The target was the HPt domain of the sensor protein EvgS from Escherichia coli O157:H7.

Target sequence: DLQLMQEILMTFQHETHKDLPAAFHALEAGDNRTFHQCIHRIHGAANILNLQKLINISHQLEITPVSDDSKPEILQLLNSVKEHIAELDQEIAVFCQQNN

Starting antibody Fv: VH: QVQLVQSGAEVKKPGASVKVSCKAFGYTFTGYLIHWVRQAPGQGLEWVGWIKPKSGETNYAQKFQGRVTMTRDTSISTAYMELSRLRSDDTAVYYCARGQPYWPFGADLKYWGQGTMVTVSS VL: DIQMTQSPSSVSASVGDRVTIACRASQSVLGFLNWYQQRPGKAPQLLIYAADSLQSGVPSRFSGSGSGTDFTLTINSLQPEDFATYYCQQEFSSPITFGGGTKLEIK

In silico complex, binder last:
Amino acid sequence: DLQLMQEILMTFQHETHKDLPAAFHALEAGDNRTFHQCIHRIHGAANILNLQKLINISHQLEITPVSDDSKPEILQLLNSVKEHIAELDQEIAVFCQQNN
Amino acid sequence: QVQLVQSGAEVKKPGASVKVSCKAFGYTFTGYLIHWVRQAPGQGLEWVGWIKPKSGETNYAQKFQGRVTMTRDTSISTAYMELSRLRSDDTAVYYCARGQPYWPFGADLKYWGQGTMVTVSS
Amino acid sequence: DIQMTQSPSSVSASVGDRVTIACRASQSVLGFLNWYQQRPGKAPQLLIYAADSLQSGVPSRFSGSGSGTDFTLTINSLQPEDFATYYCQQEFSSPITFGGGTKLEIK
């Protein structure tokens, strides 16, 4: 059902658009629990939609402990998540435009 | 407590340069980006650029590329913005503001300096 | 560069009113959208970060919503101290850009 798929994609967008900035802010605040909760939700959302690139990156983030030594790697991975979700936004916009 | 204290107002003639300072207190200076934002009288906010105090790396808005230089002195926790070849439309209040330590750009600017009025007139 | 367009450019309202301010990005900024309040003669103050998260100390009558390209700042039950200029600002990508501002004036 195209209507249902569009609703699922919009929900994914709204949730990931919220969770990703929240992950950056939690990392800055030293709130590692909130950080991992945000990443876990992004990973789960990516699994539901079978978004393999996003699954792989969010999994790597989930298994990387937060420390002063790991923060540069974590930030690079978060930026990669940001870029992939932005690319997905464009794909979703095209999909929704074509299928009303 | 986090505080950014800027140098005082400047009056300059067209063609001159101005260097504004921003001294940071209450946090580890090298851990956060410093952003510079200006506001002409009666106008909106305009981003000038940022500096990473640890490395000295900078990023400037295209409009200012070639005329702005951002530097810092980590020994006194101070950032600087120098703007050269001043024009009358550079008249503005110049703010420094603290960003986040890493990506994204830490531009959720919670802490602002008091602003430095730079007036460019003949 | 990502252009940020605010509307309206000004709004006149009474104490107690609900006011909404729109901000549109020229391309998706995901949820990397901040809102600032600036009172005359003062530096801007962060109100909302991450599109809908209230900065510490900001009254609950302020709220943000939206994601992607379309964002809204809402002020419920307007108070005298809320008459100021409001700016949206994206930090999705460099260069960092601000909206043109919305001046909220007392009717």
């Amino acid at each position: 059902d195209l209507q249902l798929m569009q609703e699922i994609l919009m929900t994914f967008q709204h949730e990931t658009h919220k969770d990703l900035p929240a992950a950056f802010h939690a990392l800055e605040a030293g709130d590692n629990r909130t950080f991992h909760q945000c990443i876990h939700r992004i990973h789960g959302a990516a699994n539901i939609l079978n978004l393999q690139k996003l699954i792989n990156i969010s999994h790597q983030l989930e298994i990387t402990p937060v420390s002063d030594d790991s923060k540069p790697e974590i930030l690079q991975l978060l930026n990669s998540v940001k870029e992939h979700i932005a690319e997905l936004d464009q794909e979703i916009a095209v999909f929704c435009q074509q299928n009303n | 407590q986090v505080q950014l204290v800027q140098s005082g107002a400047e009056v300059k003639k067209p063609g001159a340069s101005v260097k504004v300072s921003c001294k940071a207190f209450g946090y580890t200076f090298t851990g956060y980006l410093i952003h510079w934002v200006r506001q002409a009288p009666g106008q909106g906010l305009e981003w000038v650029g940022w500096i990473k105090p640890k490395s000295g790396e900078t990023n400037y808005a295209q409009k200012f590329q070639g005329r702005v230089t951002m530097t810092r002195d980590t020994s006194i926790s101070t950032a600087y913005m120098e703007l050269s070849r001043l024009r009358s439309d550079d008249t503005a209040v110049y703010y420094c503001a603290r960003g986040q330590p890493y990506w994204p750009f830490g531009a959720d600017l919670k802490y602002w300096g008091q602003g430095t009025m730079v007036t460019v007139s003949s | 560069d990502i252009q940020m367009t605010q509307s309206p450019s000004s709004v006149s309202a009474s104490v107690g009113d609900r006011v909404t301010i729109a901000c549109r990005a020229s391309q998706s900024v995901l949820g990397f959208l901040n809102w600032y309040q600036q009172r005359p003669g003062k530096a801007p103050q962060l109100l909302i970060y991450a599109a809908d998260s209230l900065q510490s100390g900001v009254p609950s009558r302020f709220s943000g919503s939206g994601s992607g390209t379309d964002f809204t700042l809402t002020i419920n039950s307007l108070q005298p101290e809320d008459f100021a200029t409001y700016y949206c600002q994206q930090e999705f990508s460099s260069p960092i850009t601000f909206g043109g501002g919305t001046k909220l004036e007392i009717k």

Nobody measured binding here: every structure and outcome came from a computational prediction.

## Light G31Q

We began with light G31Q in CDR-L1, numbering each chain sequentially. The glycine only grazed target His17 and Pro21. This mutant ranked far lower than its parent, the starting design, and could not be placed confidently on the target. A side chain may simply not have fitted so close to the helix.

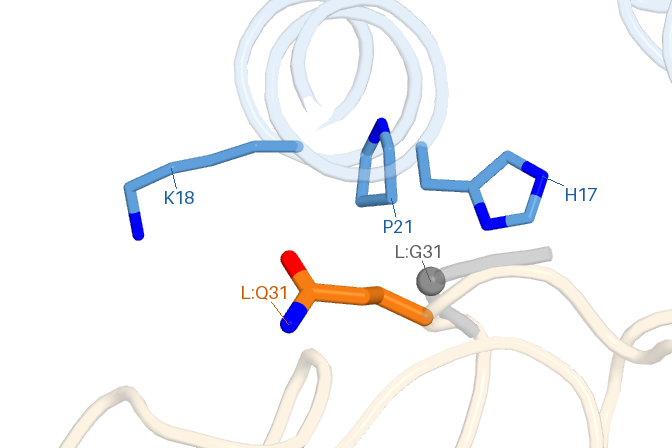
Light G31Q near target His17, Lys18 and Pro21, with the old side chain in gray, the new one in orange and target residues in blue. The close-ups each come from a single predicted structure, whose polar contacts are dashed; the description keeps to bonds found in a majority of the models.

## Heavy Q100R

Over in CDR-H3, heavy Q100R replaced a glutamine that rested against target Glu28. The substitution was predicted to diminish binding sharply, and no reliable complex emerged. You might have expected a salt bridge, but perhaps the long arginine lacked the room to form one.

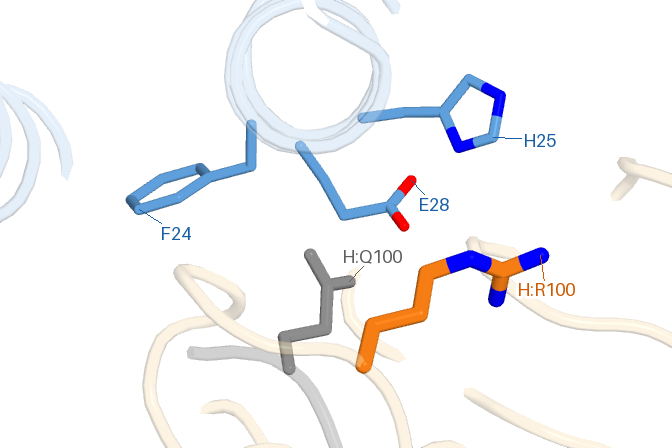
Heavy Q100R with target Phe24, His25 and Glu28.

## Light L30K

Light L30K changed a CDR-L1 leucine nestled among target His17, Lys82, Ile85 and Ala86. The mutant was predicted to bind much worse, and its placement was uncertain. Lysine probably gave up nonpolar packing while bringing a positive charge near target Lys82.

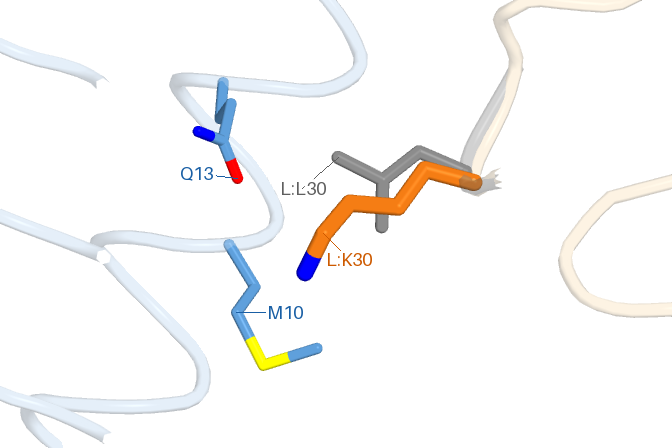
Light L30K with target Met10 and Gln13, the parent overlaid on the mutant's pose.

## Light G31T

With light G31T, we returned to the glycine that skimmed target His17 and Pro21. Threonine ranked far lower than the parent and gave no trustworthy contacts. Even a short, branched side chain seemed too much here.

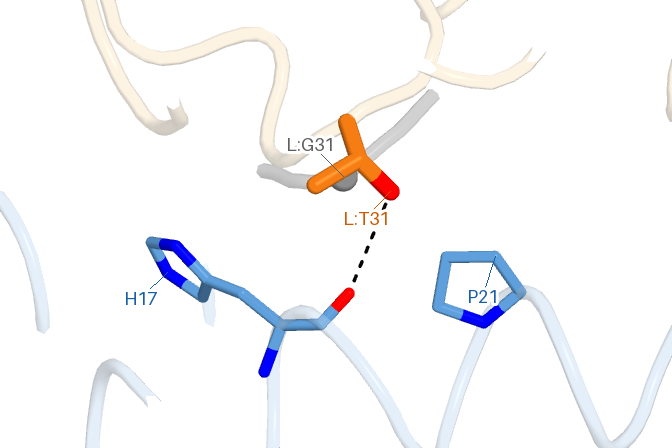
Light G31T beside target His17 and Pro21.

## Light F92Y

Light F92Y added a hydroxyl to a CDR-L3 phenylalanine, which lay against target Lys82 and Ala86 and hydrogen-bonded to that lysine through its backbone. This was predicted to diminish binding greatly. Without a dependable structure the cause stayed unclear, though burying an unpaired hydroxyl can be costly.

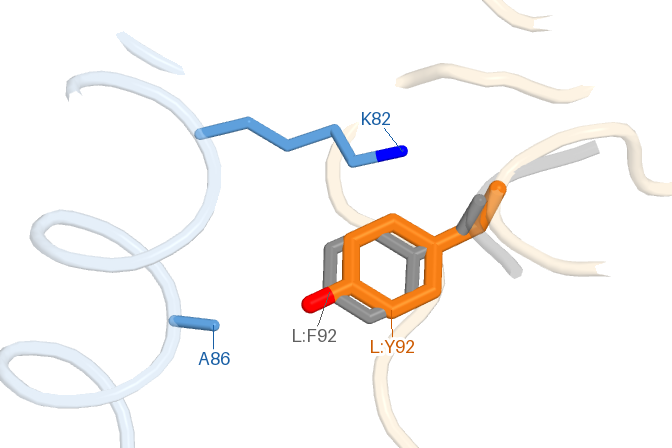
Light F92Y with target Lys82 and Ala86.

## Heavy P104W

The parent was still the starting design when heavy P104W replaced a CDR-H3 proline touching target Phe24. The mutant ranked higher and became the new parent.

Tryptophan kept the contact with target Phe24 and also reached His25 and Leu75. Nearby, heavy Trp103 picked up target Lys71, while heavy Tyr102 let go of target Leu75. The broad ring may have covered this largely nonpolar patch better, at least in this version of the loop.

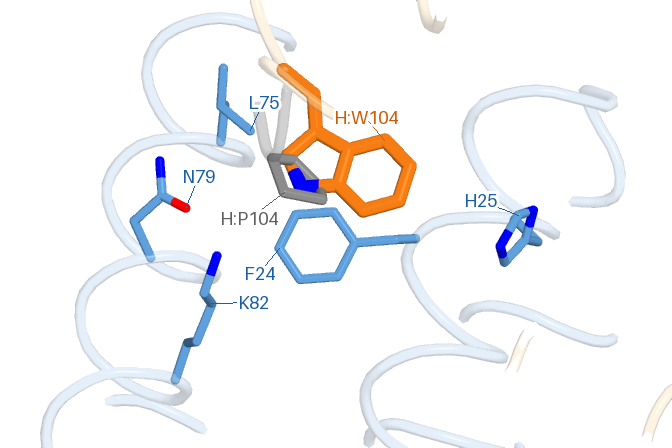
Heavy P104W among target Phe24, His25, Leu75, Asn79 and Lys82.

## Light G31F

Light G31F put an aromatic ring where glycine had just brushed target His17 and Pro21. The mutant was predicted to bind far worse, with no convincing arrangement on the target. Glutamine, threonine and phenylalanine had now fared alike, suggesting that the position needed glycine's small size or its backbone freedom.

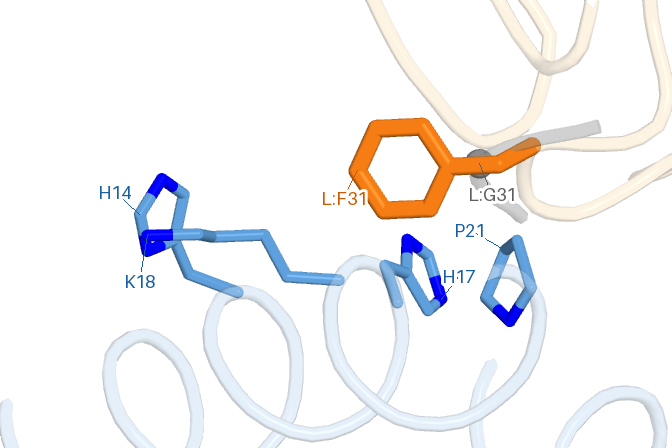
Light G31F with target His14, His17, Lys18 and Pro21.

## Light V29I

Light V29I enlarged a CDR-L1 valine that made no lasting contact with the target. It ranked slightly higher and was carried forward. Isoleucine made no consistent contact either, so the interface did not explain the gain. The extra carbon may have helped support the loop from within.

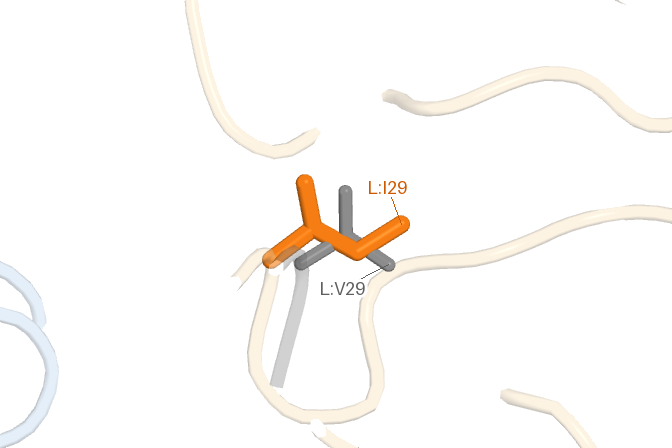
Light V29I, with no target residue near enough to show.

## Light S28H

Next door, light S28H replaced a serine that sat against target Asp89 and hydrogen-bonded to it. Histidine was predicted to diminish binding severely, leaving the binding mode unresolved. Its ring probably could not reproduce a bond made at close range by a small hydroxyl.

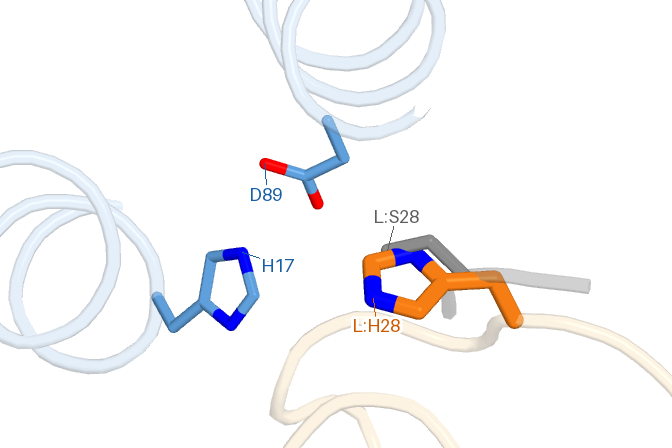
Light S28H with target His17 and Asp89.

## Light D52K

In CDR-L2, light D52K reversed the charge of an aspartate that formed a salt bridge with target Lys18. The mutant ranked far below the parent and yielded no credible complex. The likeliest reading was that an attraction had become a repulsion between two lysines.

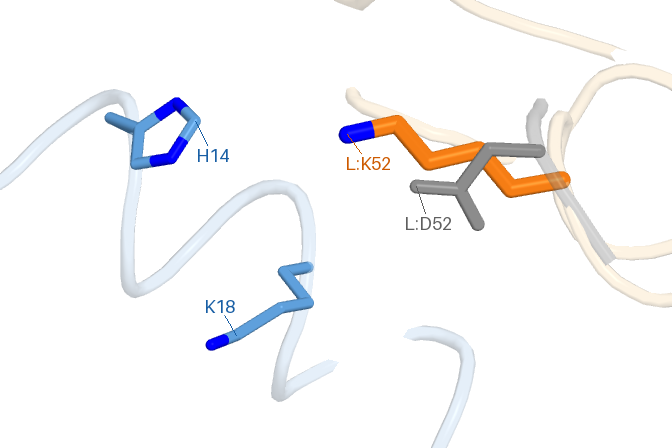
Light D52K near target His14 and Lys18.

## Heavy Q100G

Heavy Q100G removed a side chain that, in the current parent, made only glancing contact with target His25 and Glu28. This substitution was predicted to boost binding, and it joined heavy P104W and light V29I in the parent.

The glycine hardly reached target Glu28, but heavy Asp108 settled against target His25, regaining a contact seen in the starting design. Taken with the arginine result, this suggested that space or flexibility here helped the rest of the loop seat itself.

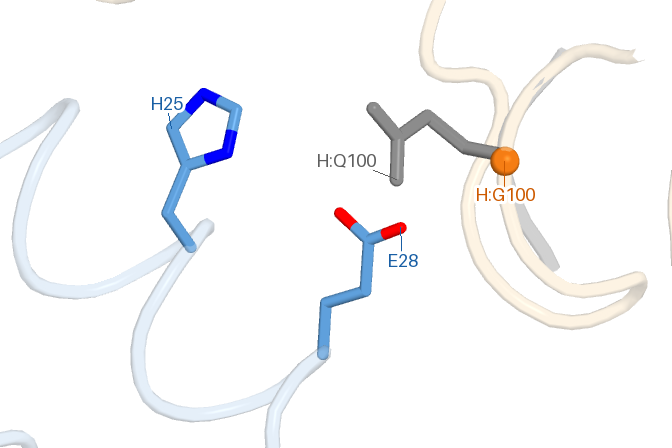
Heavy Q100G beside target His25 and Glu28.

## Heavy W104P

Heavy W104P restored the original proline, removing a tryptophan that now touched target Phe24, Glu28 and Leu75. The mutant ranked about the same, so the parent kept its tryptophan.

Proline merely brushed target Asn79, but heavy Tyr102 met target Phe24, and heavy Trp103 traded target Lys71 for Asn79. Light Gly31 and Gly68 lost their backbone hydrogen bonds to target His17. The neighboring aromatics apparently compensated, so tryptophan's earlier advantage may have depended on the surrounding sequence.

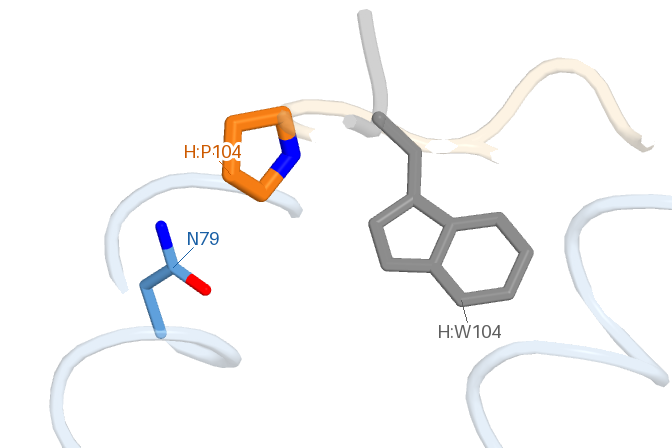
Heavy W104P with target Asn79, the parent superimposed on the mutant's pose.

## Light L30H

Light L30H revisited the leucine, which in this parent leaned on target His17, Lys82 and Ile85. With histidine there, the antibody was predicted to bind much worse, and its position on the target was doubtful. As with lysine, a more polar side chain seemed a poor match for the site leucine had filled.

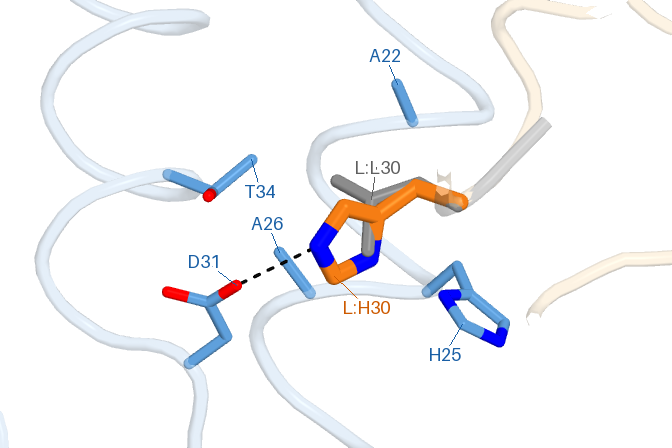
Light L30H with target Ala22, His25, Ala26, Asp31 and Thr34, the parent overlaid on the mutant's pose.

## Heavy W103F

Heavy W103F trimmed a CDR-H3 aromatic that contacted target Leu27, Glu28 and Lys71. The mutant ranked higher, and the substitution was kept.

Phenylalanine lay against target Lys71, Pro72 and Leu75. Meanwhile, heavy Trp104 left target Phe24 and gained Leu27, Lys71 and Ile74. The smaller ring probably made room for its neighbor to settle between the two helices.

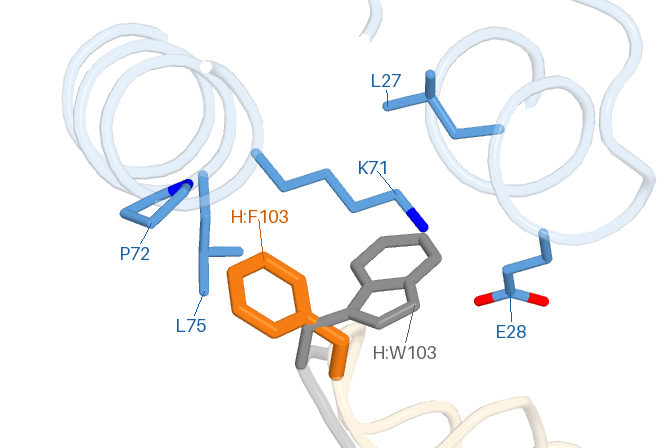
Heavy W103F among target Leu27, Glu28, Lys71, Pro72 and Leu75.

## What the predictions favored

The best design combined heavy Q100G+W103F+P104W with light V29I. It ranked far higher than the start, and its interface was predicted with confidence.

Final sequence: VH: QVQLVQSGAEVKKPGASVKVSCKAFGYTFTGYLIHWVRQAPGQGLEWVGWIKPKSGETNYAQKFQGRVTMTRDTSISTAYMELSRLRSDDTAVYYCARGGPYFWFGADLKYWGQGTMVTVSS VL: DIQMTQSPSSVSASVGDRVTIACRASQSILGFLNWYQQRPGKAPQLLIYAADSLQSGVPSRFSGSGSGTDFTLTINSLQPEDFATYYCQQEFSSPITFGGGTKLEIK

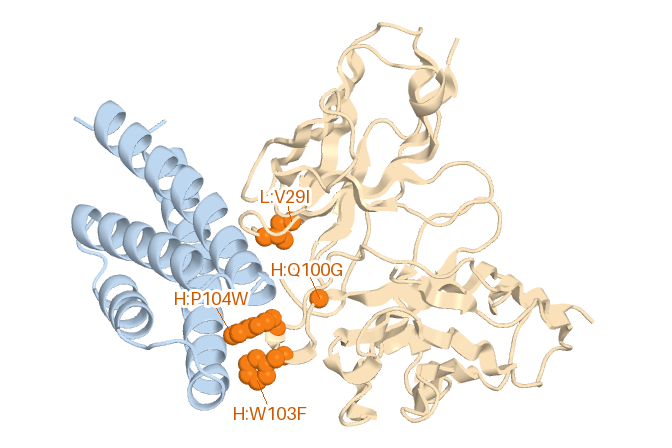
The final complex, with the target in pale blue, the antibody in pale orange and side chains that differ from the start as orange spheres.

So what did this target want? On the light chain, the predictions favored keeping a close fit: a small hydrogen-bonding Ser28 for target Asp89, a nonpolar Leu30 against target Ile85 and its neighbors, a bare Gly31 beside target His17, and an acidic Asp52 for target Lys18. Light Phe92 suited target Lys82 and Ala86. Light Phe32 covered target Leu20, Pro21, Phe24 and Lys82, while in the framework light Tyr49 met target His25 and light Ser67 and Gly68 held target His17, though these positions were never varied.

The clearer gains came in CDR-H3. There the predictions favored glycine at heavy 100 and aromatic rings, heavy Phe103, Trp104 and the unchanged Phe105, over the patch around target Leu27, Lys71, Ile74 and Leu75, although proline matched the tryptophan in one background. They argued against arginine at heavy 100, a bulky ring at light 28, polar residues at light 30, a side chain at light 31, a positive charge at light 52 and an added hydroxyl at light 92.